Q: How does a binder grip a surface where charged and polar side chains, which are costly to strip of water, lie beside greasy ones? That is the problem posed by this glutaredoxin family protein from Spiribacter sp. 2438.

The target sequence is: MKVMHFYTTEGCRLCDEALQWVIPIMERLSVKLEVIEIMDEASLEKAYGERIPVLAWSHGAESLDWPFDRAAVYRFGMHS

The starting nanobody is: EVQLVESGGGLVQPGGSLRLSCTASGMTKRIVFLGWYRQAPGNQRELAATISSSGFQIYADSVKGRFTISRDKNTVYLQMNSLKPEDTAVYYCHLWETNYIGQLEYYWGQGTQVTVSS

Co-folded model of the target and the binder:
Amino acid sequence: MKVMHFYTTEGCRLCDEALQWVIPIMERLSVKLEVIEIMDEASLEKAYGERIPVLAWSHGAESLDWPFDRAAVYRFGMHS
Amino acid sequence: EVQLVESGGGLVQPGGSLRLSCTASGMTKRIVFLGWYRQAPGNQRELAATISSSGFQIYADSVKGRFTISRDKNTVYLQMNSLKPEDTAVYYCHLWETNYIGQLEYYWGQGTQVTVSS
């Protein structure tokens, strides 16, 4: 099963704004979305702290970094 | 288990106001979005307004400037001013939360009818 990670932190307004429109795109593509709090792990904070919001496939090394738009998210979700 | 309890719907004249409330309980981790969708007869359910855990407010274009969403802990309020006949719909409280493993889960309220009519 394909799982998309959305890396964020509590209080990130830019992340919340993006997530609002990312959710329905992932639903349309039948992609499971997991919201990952980067402050829960020091390694995640180091990797993503200056980059959030970030979309990444759980099964690969590919990521889509901010800035991204709806078209980019659709393309990323269609190509695993 | 998650429960969403709505109140505040009713019949009003065009130009009138209503205030909806929804209280969420039984969440397992955290609220991501808590807000309102609406469904008019013959239409698909659409976003009206929602608010994130960080206080970020999102409105449909059709309600901007007339509706105001606010949140106090697990209760969300929708102040609806300058109501129009096209606002007539069932308004559903809607919750996005994360479960224990980070997955998004959603829940719907039972809905409350708002009717704007002379």

A: It needs to bury the nonpolar groups while giving the polar ones new partners. All structures and outcomes here are computed, not measured. Numbering runs sequentially along each chain, without an antibody scheme. Each variant is built on and compared with the best design so far, the reference.

Q: Would F33E/I58Y be a gain or a loss for binding?

A: A large predicted loss. In the reference, binder Phe33 in CDR1 rests against target Leu19 and Gln20, and binder Ile58 in CDR2 also meets Gln20. The variant cannot be placed reliably. Burying a charge or crowding Gln20 could be responsible.

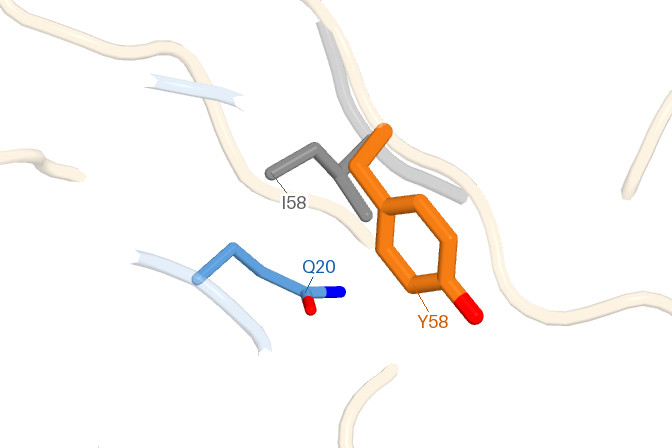
I58Y is overlaid on the reference pose near target Gln20, with the old side chain gray, the new one orange and target residues blue. Each close-up shows one of several predicted models, with close polar atoms joined by dashes; some don't hold up in repeat predictions, and the text doesn't count them.

Q: What happens to binding with F33Y?

A: It probably deteriorates. No dependable pose emerges, but tyrosine adds only a hydroxyl, which suggests that the space by target Leu19 and Gln20 suits a plain nonpolar ring.

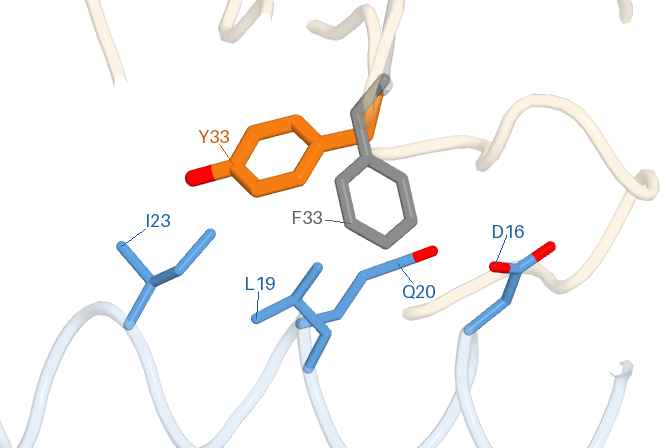
F33Y is shown with target Asp16, Leu19, Gln20 and Ile23.

Q: Is R30N/G102D a downgrade?

A: Yes, a steep predicted downgrade. Binder Arg30 only grazes the target, whereas Gly102 in CDR3 forms a backbone-to-backbone hydrogen bond with Val35 on a target strand. Aspartate may obstruct that close approach, though the new pose is uncertain and either mutation could contribute.

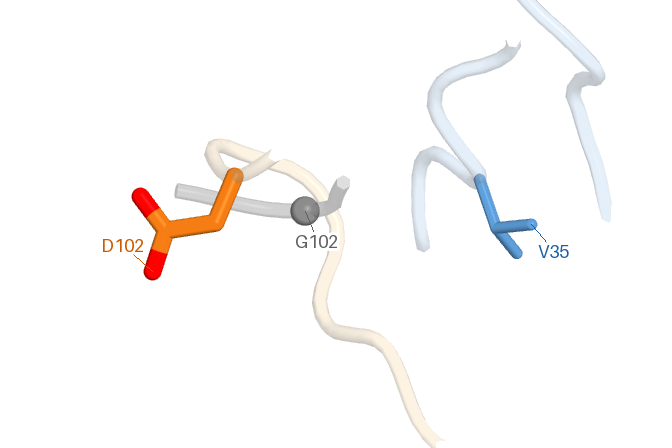
G102D is overlaid on the reference pose beside target Val35.

Q: What would you expect F56T/W96R to do to binding strength?

A: I would expect it to weaken binding. Binder Phe56 lies against target Arg13, Asp16 and Glu17, and binder Trp96 covers target Ile23 and Glu27. Both aromatic side chains go at once, and without a trustworthy pose their effects cannot be separated.

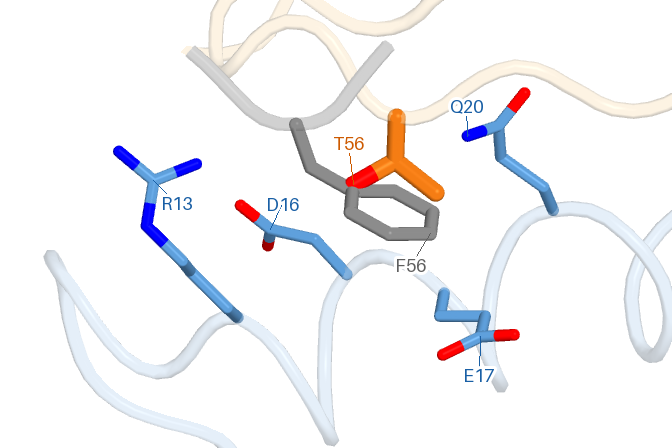
F56T is shown with target Arg13, Asp16, Glu17 and Gln20.

Q: What is the prediction for complex formation with T98L?

A: It is predicted to be disfavoured. Binder Thr98 sits against target Val35. Leucine might seem a natural partner for valine, but its longer side chain may not fit. Its contacts remain unresolved.

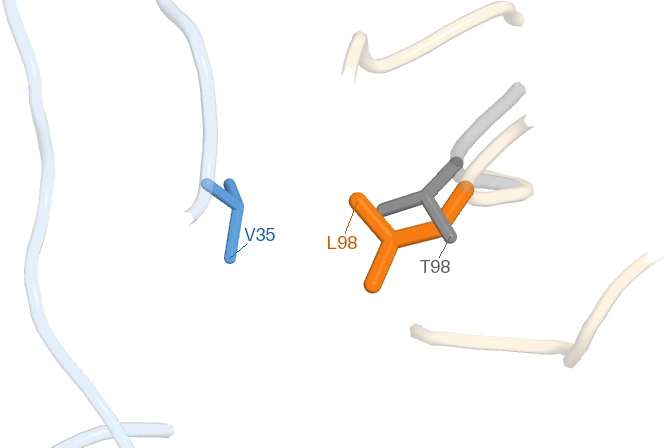
T98L is shown beside target Val35.

Q: Does F33P/Q103Y make the association less stable?

A: Yes, the modelled association is less stable, with no clear pose. Proline removes the aromatic ring at binder position 33 and constrains the backbone. Tyrosine replaces binder Gln103, which lies along target Lys32 and hydrogen-bonds to Glu34. Either could be costly.

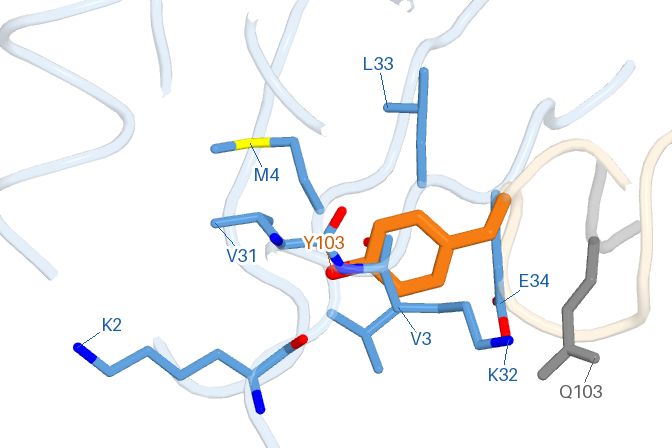
Q103Y is overlaid on the reference pose, with target residues including Lys32, Leu33 and Glu34.

Q: Would S54Y be a gain or a loss?

A: A predicted loss. Binder Ser54 nestles against target Gly11 and hydrogen-bonds to Asp16. The tyrosine's placement is uncertain, but its ring is plausibly too bulky to put a hydroxyl in the same spot.

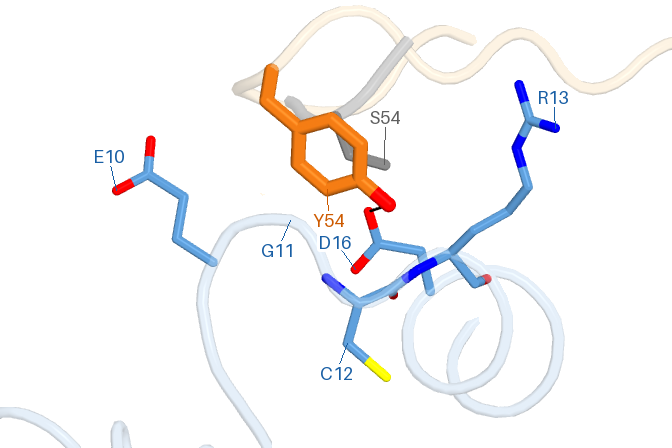
S54Y is shown with target Glu10, Gly11, Cys12, Arg13 and Asp16.

Q: What happens when the binder carries F56T alone?

A: Predicted binding improves greatly, and this becomes the reference. Where phenylalanine lies across three charged target residues, Thr56 contacts Asp16 and hydrogen-bonds to it. A small polar side chain apparently suits this patch better.

Elsewhere, binder Phe33 gains contact with target Asp16 and Ile23, and binder framework Tyr37 gains a hydrogen bond to target Gln20. Binder Ser54 loses its bond to Asp16, and Thr98 its packing against Val35. The result points to W96R as the liability in the earlier pair.

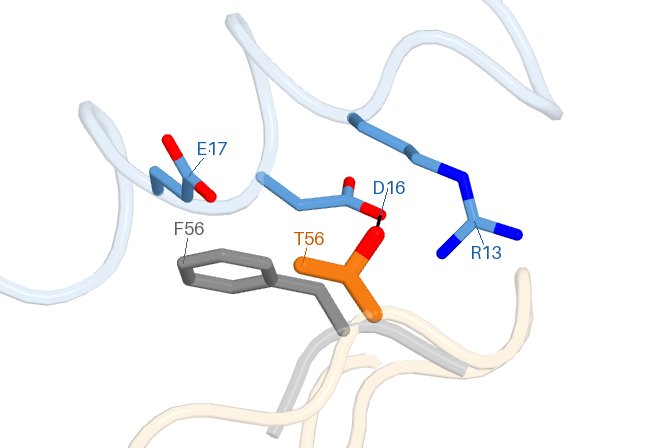
F56T is shown with target Arg13, Asp16 and Glu17.

Q: Is F33Y/S54Y a downgrade from this new reference?

A: Yes, a large one in the predictions. Binder Phe33 now contacts target Asp16, Leu19, Gln20 and Ile23, while binder Ser54 hydrogen-bonds to target Glu10 and the Gly11 backbone. The variant has no reliable pose, and Thr56 evidently does not rescue two individually unfavourable mutations.

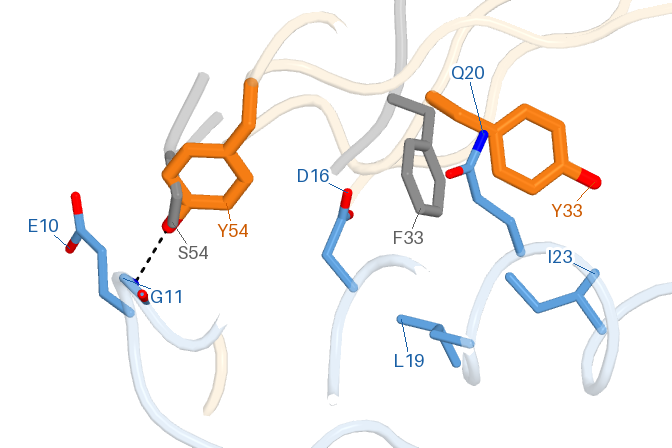
F33Y/S54Y is shown with target Glu10, Gly11, Asp16, Leu19, Gln20 and Ile23.

Q: What should F33Y/L104V do to binding strength?

A: It is expected to weaken it greatly. Binder Leu104 covers the nonpolar target residues Ile23, Leu33 and Val35. Valine may fall short of them, but the new contacts are unknown and F33Y is already a handicap.

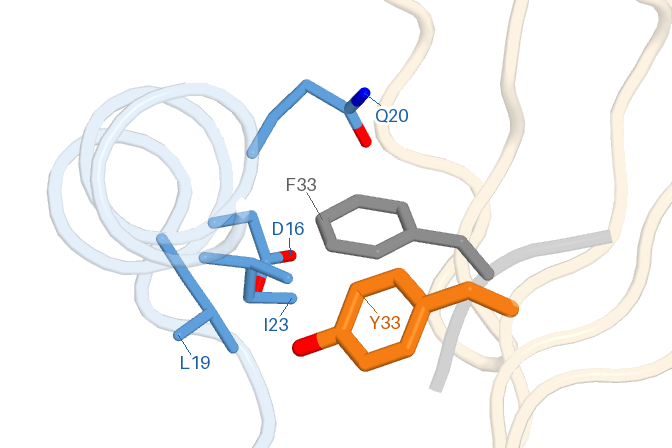
F33Y is overlaid on the reference pose among target Asp16, Leu19, Gln20 and Ile23.

Q: How would I101S/Y106N affect complex formation?

A: It is predicted to be favoured, so both mutations join F56T in the reference. Binder Ile101 only brushes target Glu34, and serine brushes Glu34 and Ile36. Binder Tyr106 skims target Glu27, while asparagine makes no lasting contact. These marginal contacts do not explain the gain.

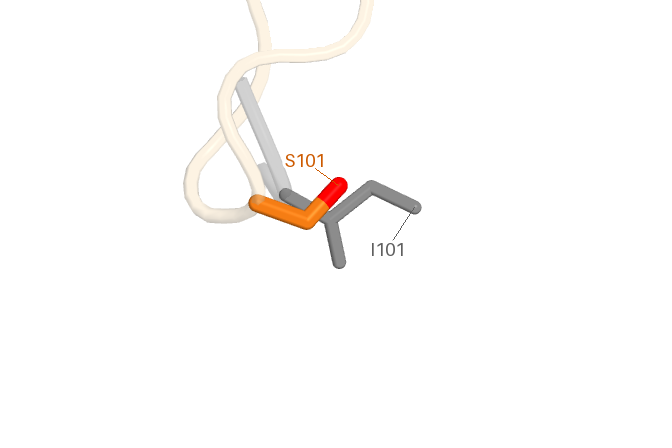
I101S is shown with no target residue close enough to draw.

Q: Does S54I/T98W destabilize the association?

A: Yes, severely, according to the predictions. Isoleucine lacks the hydroxyl that binder Ser54 offers the target's Glu10–Gly11 loop, and tryptophan adds bulk where binder Thr98 lightly touches target Val35. Both explanations are tentative without a settled pose.

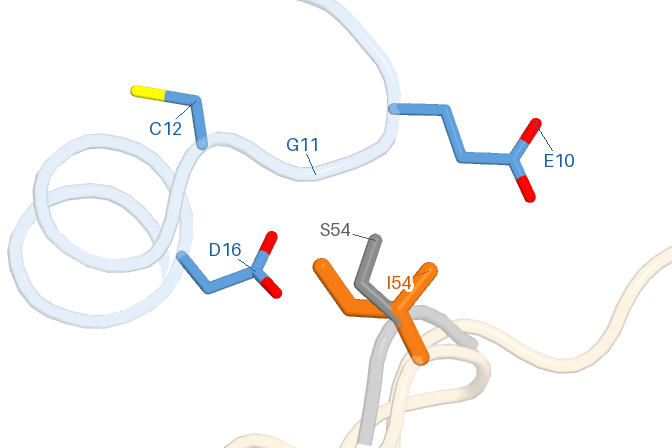
S54I is shown with target Glu10, Gly11, Cys12 and Asp16.

Q: Is T56A/G102A a gain or a loss?

A: A large computed loss. Binder Ala56 keeps threonine's contact with target Arg13 but loses the packing and hydrogen bond with Asp16. Binder Ala102 loses glycine's backbone bond to target Val35, perhaps because even a methyl holds the chains apart. Binder Ser54 also trades its bonds to target Glu10 for Arg13 and Asp16. Neither mutation can be blamed alone.

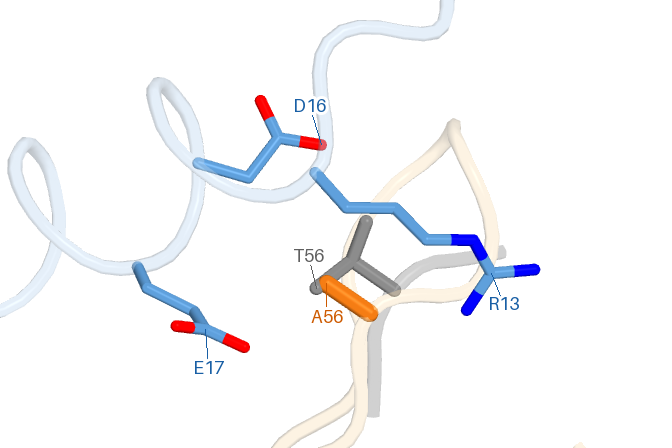
T56A is shown with target Arg13, Asp16 and Glu17.

Q: What happens with S54Y alone on the current reference?

A: Predicted binding deteriorates. Tyrosine leans on target Glu10 and Gly11 without serine's hydrogen bonds to them, and binder Ser53 also loses its bond to Glu10. Packing seems a poor substitute for polar pairing at this loop.

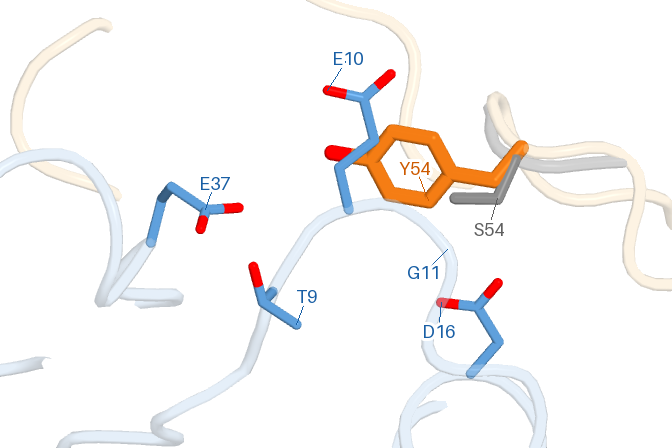
S54Y is shown with target Thr9, Glu10, Gly11, Asp16 and Glu37.

Q: Should I58T count as a downgrade?

A: Yes, a major predicted downgrade. Binder Ile58 rests on target Glu17 and Gln20, whereas threonine holds no steady contact. Binder Tyr37 loses its bond to Gln20, Phe33 its contact with target Asp16, and Ser54 its backbone bond to target Glu10. Polar side chains have nonpolar stems, and covering them with isoleucine may brace the surrounding interface.

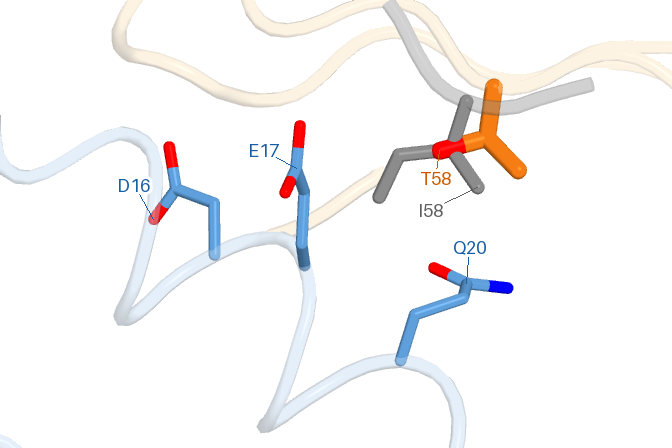
I58T is shown with target Asp16, Glu17 and Gln20.

Q: What would you expect from S101P/L104I?

A: Much weaker predicted binding. Binder Ile104 retains target Ile23 and Val35 but loses Leu33, possibly because it branches closer to the backbone. Binder Pro101, like serine, scarcely meets the target, though it may reshape CDR3. Binder Tyr100 gains contact with target Val35 and Glu37, while binder Ile58 loses target Glu17 and Ser54 its backbone bond to Glu10. Each mutation's share is unclear.

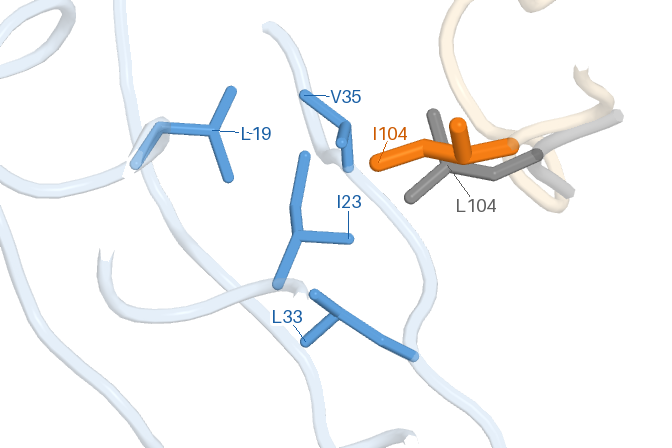
L104I is shown with target Leu19, Ile23, Leu33 and Val35.

Q: What is the outlook for complex formation with F33L/G102A?

A: It is predicted to be strongly disfavoured. Leucine may cover the target helix less fully than binder Phe33, and alanine may disturb the backbone bond to target Val35. There is no credible pose to confirm either idea.

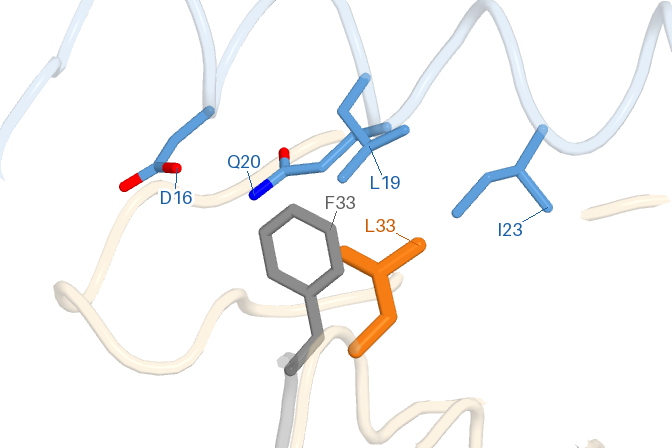
F33L is shown with target Asp16, Leu19, Gln20 and Ile23.

Q: Does S53N make the association less stable?

A: No, computed stability is about the same, and the reference stays. Binder Ser53 hydrogen-bonds to target Glu10, which asparagine only grazes, and binder Ser54 loses its backbone bond there too. Those particular bonds appear dispensable.

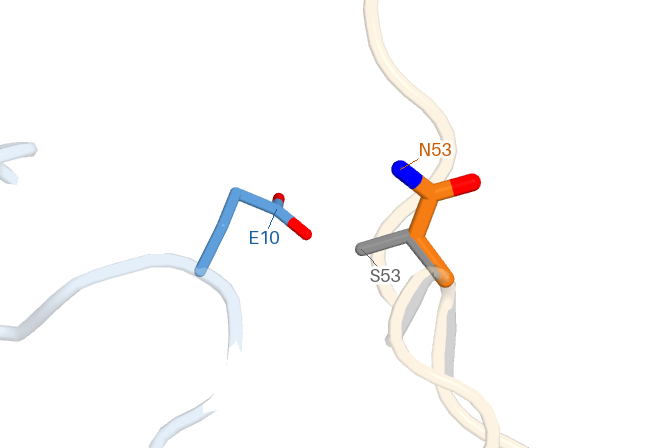
S53N is shown beside target Glu10.

Q: Which design is best overall?

A: F56T/I101S/Y106N, which has a confidently modelled interface and is predicted to bind far better than the start.

Its sequence is: EVQLVESGGGLVQPGGSLRLSCTASGMTKRIVFLGWYRQAPGNQRELAATISSSGTQIYADSVKGRFTISRDKNTVYLQMNSLKPEDTAVYYCHLWETNYSGQLENYWGQGTQVTVSS

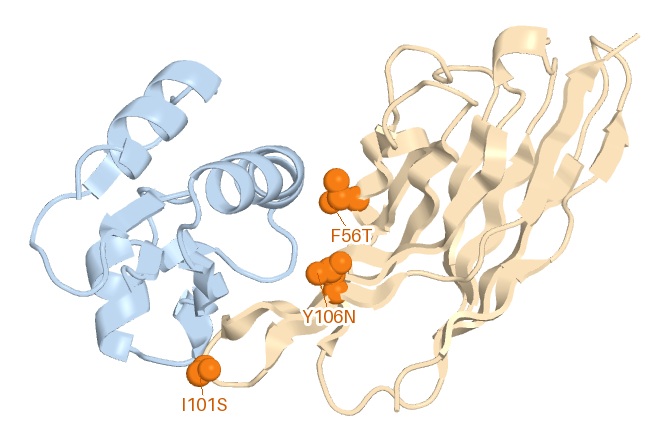
The whole final complex shows the target in pale blue and the binder in pale orange, with the F56T/I101S/Y106N side chains as orange spheres.

Q: What does this target want from a binder?

A: The predictions favour small hydrogen-bonding side chains facing target Glu10, Gly11 and Asp16: binder Ser52, Ser54 and especially Thr56, with some latitude at 53. Along the target helix they favour nonpolar cover from binder Phe33, Ile58 and Trp96, with framework Tyr37 and Leu47 meeting target Gln20. At the target strand, they favour binder Gly102 for backbone pairing, Gln103 alongside and Leu104 over the nonpolar patch, although the evidence there comes from paired mutations. Binder Ser101 and Asn106 help as a pair, for unclear reasons.

On the binder, the predictions argue against bulk at 54 or 98, an added hydroxyl at 33, a smaller polar residue at 58 and, less directly, arginine at 96 or a side chain at 102.